The target is the Late embryogenesis abundant protein LEA-2 subgroup domain-containing protein from Phaseoleae.

Target sequence: MLWIVIKPVLPSFQLNSVTVSSLSTTSDGDLTATFDVAVNSRNPNANLTLSCESLEVTVWFGHRTIASASVGPFWLEGASESPVRARFGVDRKMFPRGVVNGVAQQQARGYVDFRVTLLARVRFWWHGAVRTRVRPLTFECYPLNIVFHSDDDNNSDTGRMEAPYECYVI

Starting binder sequence: DDDESDEEYARELEEAAEKIKEILKGKDPEIVQSLKNFLQFAIDLGDPKASFQALLKLVEEYN

All structures and binding outcomes here are computational predictions, and none has been measured.

Trial 1 applies A16F/L35W to the starting binder, the initial reference. Ala16, in helix 1, grazes target Ala129 and Val130, while Leu35, in helix 2, rests against target Trp126. The predicted effect is negative. Both new rings reach Val130, and Trp35 retains Trp126, but binder Lys19, Ile20 and Ile23 lose their contacts with this patch. The added bulk probably pushes helix 1 away.

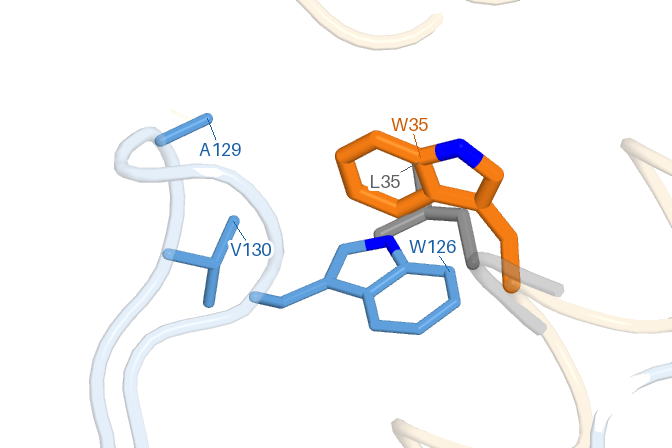
L35W beside target Trp126, Ala129 and Val130, with the old side chain gray, the new one orange and target residues blue. Throughout, dashed lines are the polar contacts of just the one model drawn; a bond that most other predictions lack is treated as absent in the text.

Trial 2 tests D6E/L45N. Asp6, in helix 1, forms a salt bridge with target Arg133, and Leu45, in helix 2, lies against target Phe124 and Arg135. Predicted binding is essentially unchanged, so the reference stays. Glu6 loses the bridge, and Asn45 leaves Phe124 but hydrogen-bonds to Arg135, which may compensate.

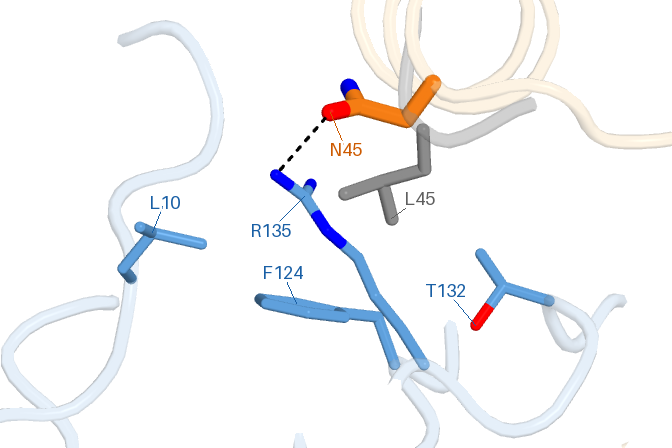
L45N with target Leu10, Phe124, Thr132 and Arg135.

Trial 3 introduces D2E/A16I. Asp2, in the N-terminal loop, pairs with target Arg133, while Ala16 sits near target Ala129 and Val130. The modelled interface deteriorates sharply. The binder can no longer be placed reliably, so there are no dependable contacts to explain the loss.

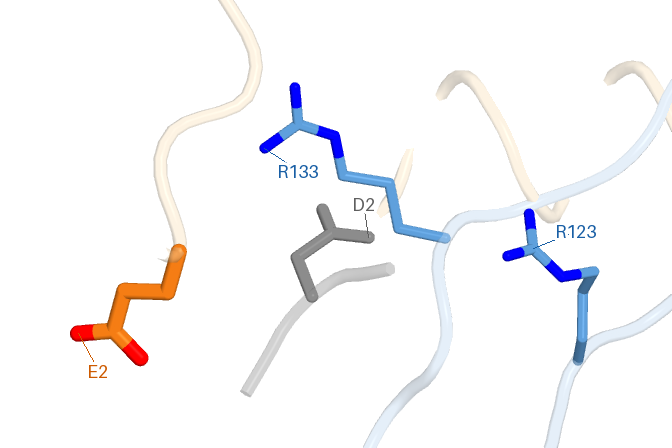
D2E, overlaid on the reference pose, with target Arg123 and Arg133.

Trial 4 combines D6E/F38I. Asp6 bridges to target Arg133, and Phe38, in helix 2, nestles among target residues including Leu48, Phe124, Trp126 and Val130. The pair is predicted to impair binding severely, and the binder's placement becomes uncertain. Because D6E is tolerated in trial 2, suspicion falls on isoleucine, which lacks the broad face of an aromatic ring.

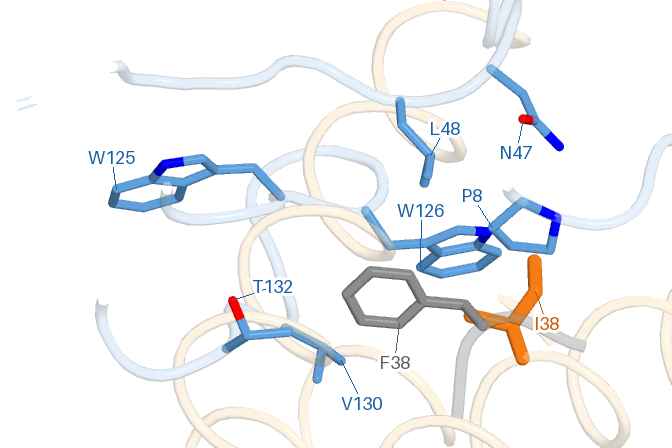
F38I, overlaid on the reference pose, with target residues including Leu48, Trp126 and Val130.

Trial 5 makes Y9V/E30Y. Tyr9, in helix 1, hydrogen-bonds to the target backbone at Arg131 and leans on Thr132 and Arg133. Glu30, in helix 2, bonds to the target backbone at Trp3 and touches Val5. The predicted effect is roughly neutral. Val9 only brushes Arg133, and Tyr30 keeps Val5. A new bond from binder Lys19 to the backbone of target Gly128 may offset the losses.

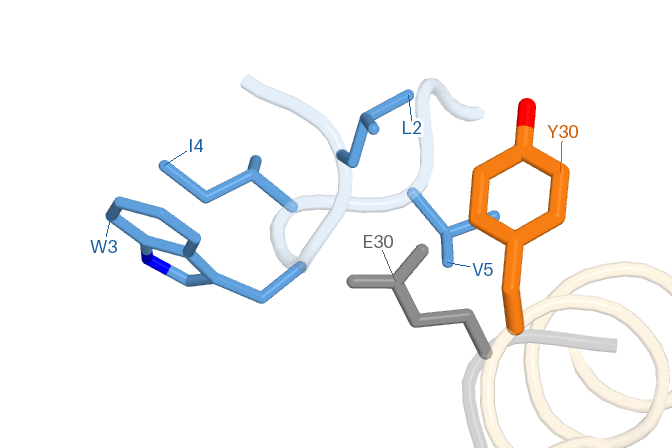
E30Y with target Leu2, Trp3, Ile4 and Val5.

Trial 6 brings E4L/S34D. Glu4, in the N-terminal loop, forms salt bridges with target Arg123 and Arg131, and Ser34, in helix 2, hydrogen-bonds to target Asn47 and Trp126. The modelled interface improves, and this variant becomes the reference. Leu4 gives up the bridges, but its backbone bonds to target Arg133. Asp34 keeps serine's partners and fits more closely against Asn47. Its carboxylate may be a better acceptor for their NH groups, although either change could be responsible.

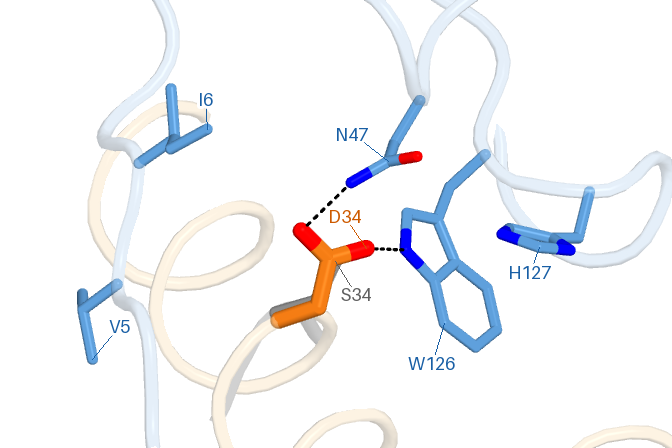
S34D with target residues including Val5, Asn47 and Trp126.

Trial 7 tests E14R/K49P. Neither Glu14, in helix 1, nor Lys49, in helix 3, touches the target consistently. The pair is predicted to improve binding and is carried forward. Arg14 stays out of contact, Pro49 meets target Arg133, and binder Asp3 gains a bond to the backbone of target Val134. Proline may steady the start of its helix while removing a positive charge near Arg133, but its contribution is not isolated.

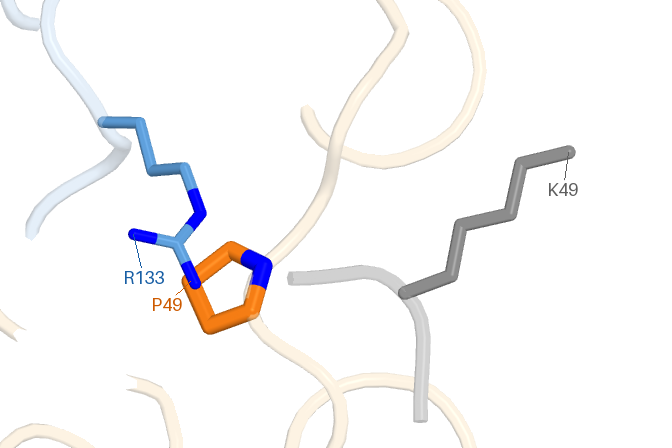
K49P with target Arg133, the earlier binder overlaid on the variant's pose.

Trial 8 applies L35K/P49L, where Leu35 touches target Trp126 and Pro49 touches target Arg133. The predicted effect is strongly negative. The binder adopts a different pose, with neither new residue holding a contact. A charge at a nonpolar contact, the loss of proline's rigidity, or both could be the cause.

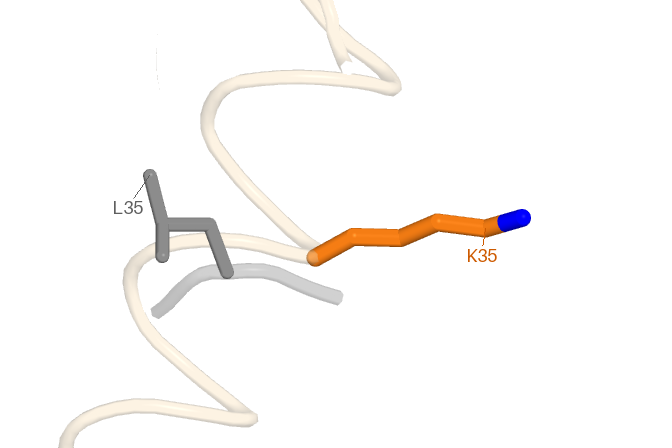
L35K, with the reference binder overlaid on the variant's pose.

Trial 9 makes L35Y/N37Q in helix 2. Leu35 adjoins target Trp126, and Asn37 skims the target loop from Val5 to Pro8. The modelled interface deteriorates greatly. Yet Tyr35 retains Trp126, and Gln37 bonds to the backbone of target Lys7, so the local contacts do not explain the result. As in trial 1, a large ring at position 35 may fit poorly.

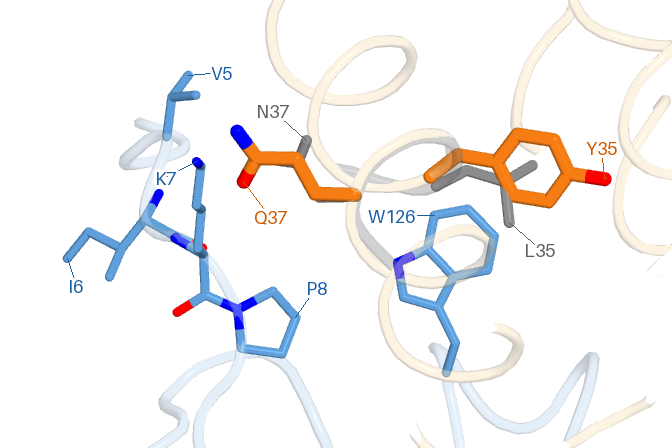
L35Y/N37Q with target Val5 through Pro8 and Trp126.

Trial 10 introduces I20K/F52Q. Ile20, in helix 1, and Phe52, in helix 3, both touch target Val130, with Phe52 also reaching Arg131. These changes are predicted to impair binding. Lys20 turns to target Ala129 and the His127 backbone, while Gln52 loses contact. Polar replacements probably deprive Val130 of its hydrophobic cover.

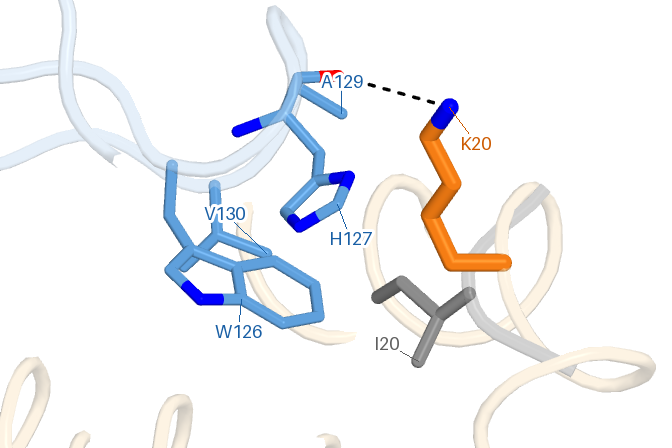
I20K with target Trp126, His127, Ala129 and Val130.

Trial 11 tests K19E/D47W. Lys19, in helix 1, bonds to the target backbone at His127 and touches Ala129. Asp47, in the loop after helix 2, forms salt bridges with target Arg133 and Arg135. A large negative effect is predicted. Glu19 keeps only Ala129, and Trp47 lies along target Arg133 to Arg135. That surface contact apparently cannot replace the lost polar interactions.

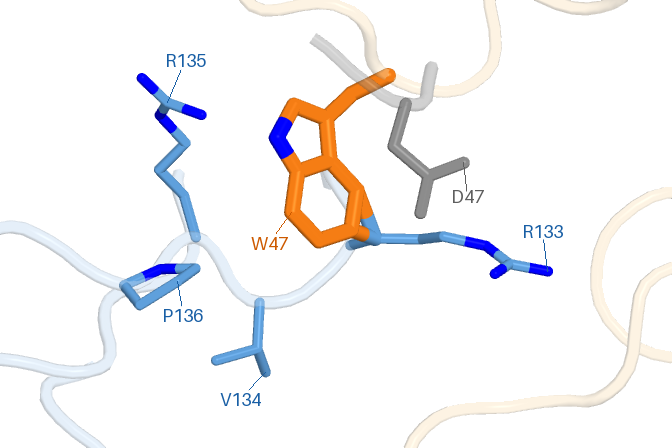
D47W with target Arg133, Val134, Arg135 and Pro136.

Trial 12 combines L13Y/F38I. Leu13, in helix 1, touches target Val130, and Phe38 occupies the adjoining hydrophobic patch. The modelled interface deteriorates severely. Tyr13 makes no lasting contact, and Ile38 keeps target Leu48 and Trp126 but loses Phe124 and Val130 through Thr132. With trial 4, this suggests that the ring is needed to span the patch, though F38I is never tested alone.

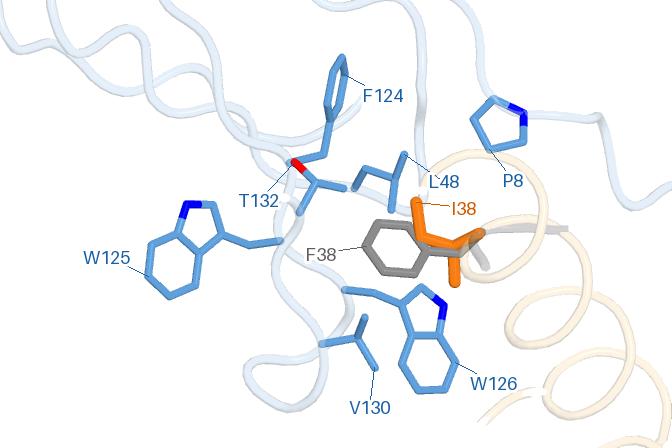
F38I with target residues including Leu48, Phe124, Trp126 and Val130.

Trial 13 applies K19S/D47W, again replacing the lysine that bonds to target His127 and the aspartate that pairs with target Arg133 and Arg135. The variant is predicted to impair binding greatly. Ser19 scarcely reaches target Ala129, and Trp47 touches both arginines without balancing their charge. D47W is the shared suspect, but both trials containing it also remove Lys19.

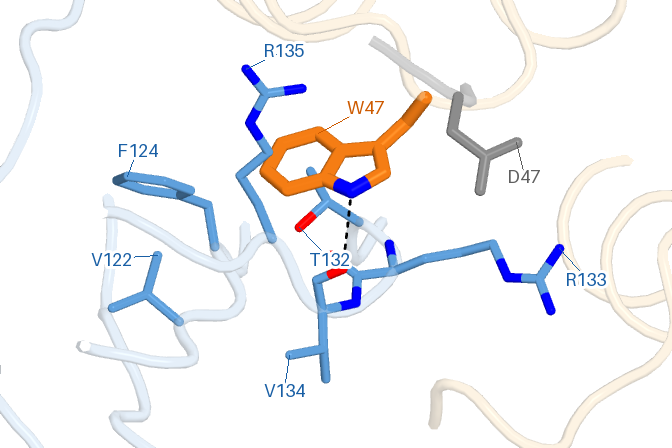
D47W with target residues including Phe124, Arg133 and Arg135.

Trial 14 makes D34M/P49E. Asp34 hydrogen-bonds to target Asn47 and Trp126, and Pro49 sits against target Arg133. Here the predicted effect is strongly negative. Met34 still touches Asn47 but makes neither bond, while Glu49 gains a salt bridge to Arg133. The bridge seems insufficient to repay the loss of those bonds, the proline, or both.

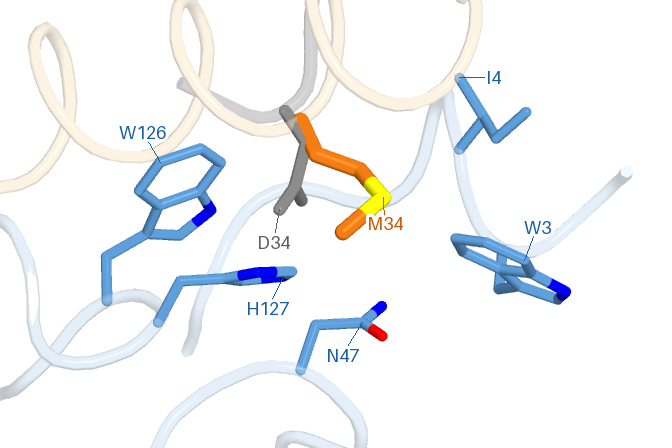
D34M with target residues including Asn47, Trp126 and His127.

Trial 15 introduces D3Y/Y9D. Asp3, in the N-terminal loop, pairs with target Arg123 and bonds to the Val134 backbone. Tyr9 now bonds to target Arg123 and the Thr132 backbone, and lies against Arg131 and Arg133. The modelled interface deteriorates. Both new residues largely disengage, and binder Leu4 and Asp6 lose their bonds to Arg133. Since Y9V is tolerated on an earlier reference, a general loosening of the N-terminal segment is likelier than a strict need for tyrosine.

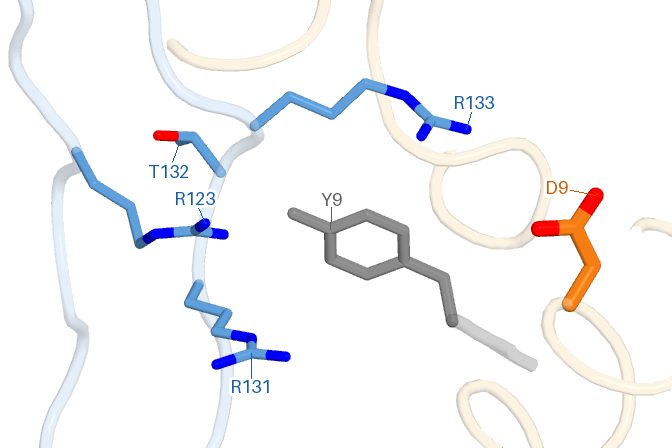
Y9D with target Arg123, Arg131, Thr132 and Arg133.

Trial 16 tests A16I/I31T. Ala16 lightly touches target Ala129, and Ile31, in helix 2, meets target Trp126. Predicted binding stays about level, and the reference is retained. Thr31 keeps Trp126, while Ile16 reaches target Val130 as binder Leu13 leaves it, perhaps an even exchange. This tolerance of A16I points toward D2E in trial 3, although the backgrounds differ.

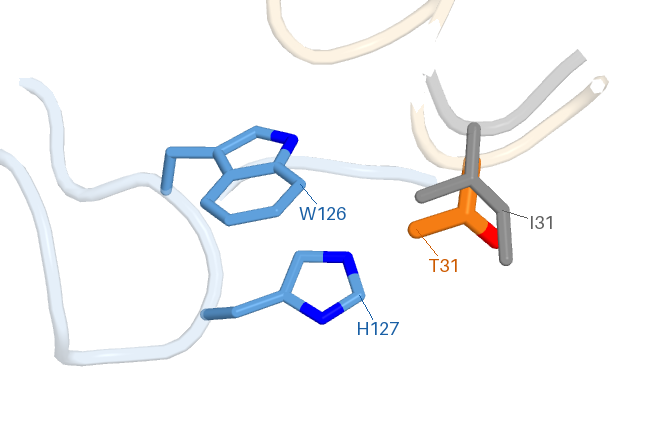
I31T with target Trp126 and His127.

Trial 17 brings L13I/G46R. Leu13 contacts target Val130, and the backbone of loop residue Gly46 bonds to target Arg135. The pair is predicted to impair binding sharply. Both contacts fade, and binder Asp47 loses its bridge to Arg135. Arg46 may repel that arginine or distort the turn, and the branching of Ile13 may suit Val130 less well.

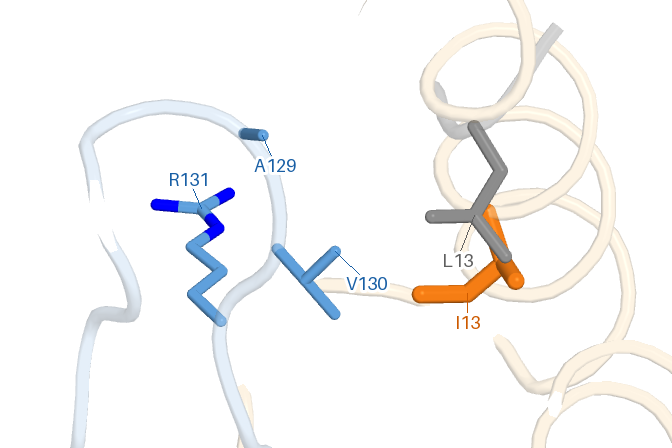
L13I with target Ala129, Val130 and Arg131.

Trial 18 applies L35A/P48D. Leu35 rests on target Trp126, and Pro48, in the loop before helix 3, grazes target Arg133. The predicted effect is positive, and both changes are kept. Ala35 still touches Trp126, while Asp48 has no stable partner. Binder Asp2 takes over the bridge to target Arg123 from Asp3. Alanine may give Trp126 room to settle, and Asp48 may attract the target's arginines from a distance, but the two effects cannot be separated.

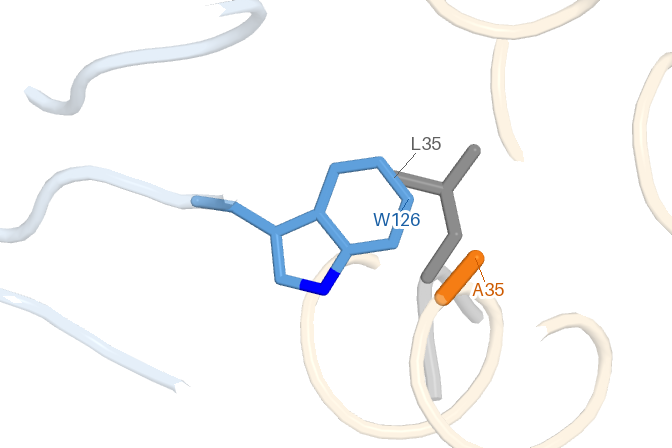
L35A with target Trp126.

The best design overall carries E4L/E14R/S34D/L35A/P48D/K49P. Its interface is modelled with confidence, and its predicted binding is far better than that of the starting binder.

Final binder sequence: DDDLSDEEYARELREAAEKIKEILKGKDPEIVQDAKNFLQFAIDLGDDPASFQALLKLVEEYN

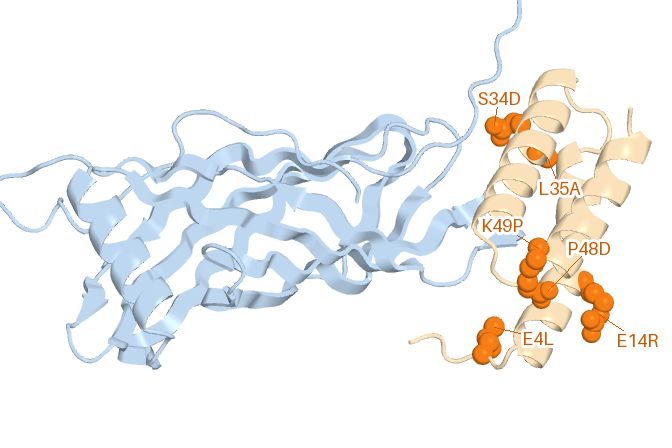
The final complex, with the target pale blue, the binder pale orange and side chains that differ from the start as orange spheres.

The predictions favor a binder that covers the target's hydrophobic patch of Leu48, Phe124, Trp126 and Val130. An aromatic Phe38 belongs at the center, supported by nonpolar binder residues at positions 13, 20, 23, 41 and 52. Next to it, they favor a small side chain at binder position 35 and a short hydrogen-bond acceptor, such as aspartate, at 34 to meet target Asn47 and Trp126.

Opposite target Arg123, Arg131, Arg133 and Arg135, they favor an acidic binder surface that includes Asp2, Asp6, Glu12 and Asp47, with Gly46 and Pro49 around the turn. Since all changes come in pairs, these preferences remain inferences. The models argue against bulk or positive charge at 35, polar replacements at 20 and 52 together, large residues at 46 or 47, and loss of the ring at 38.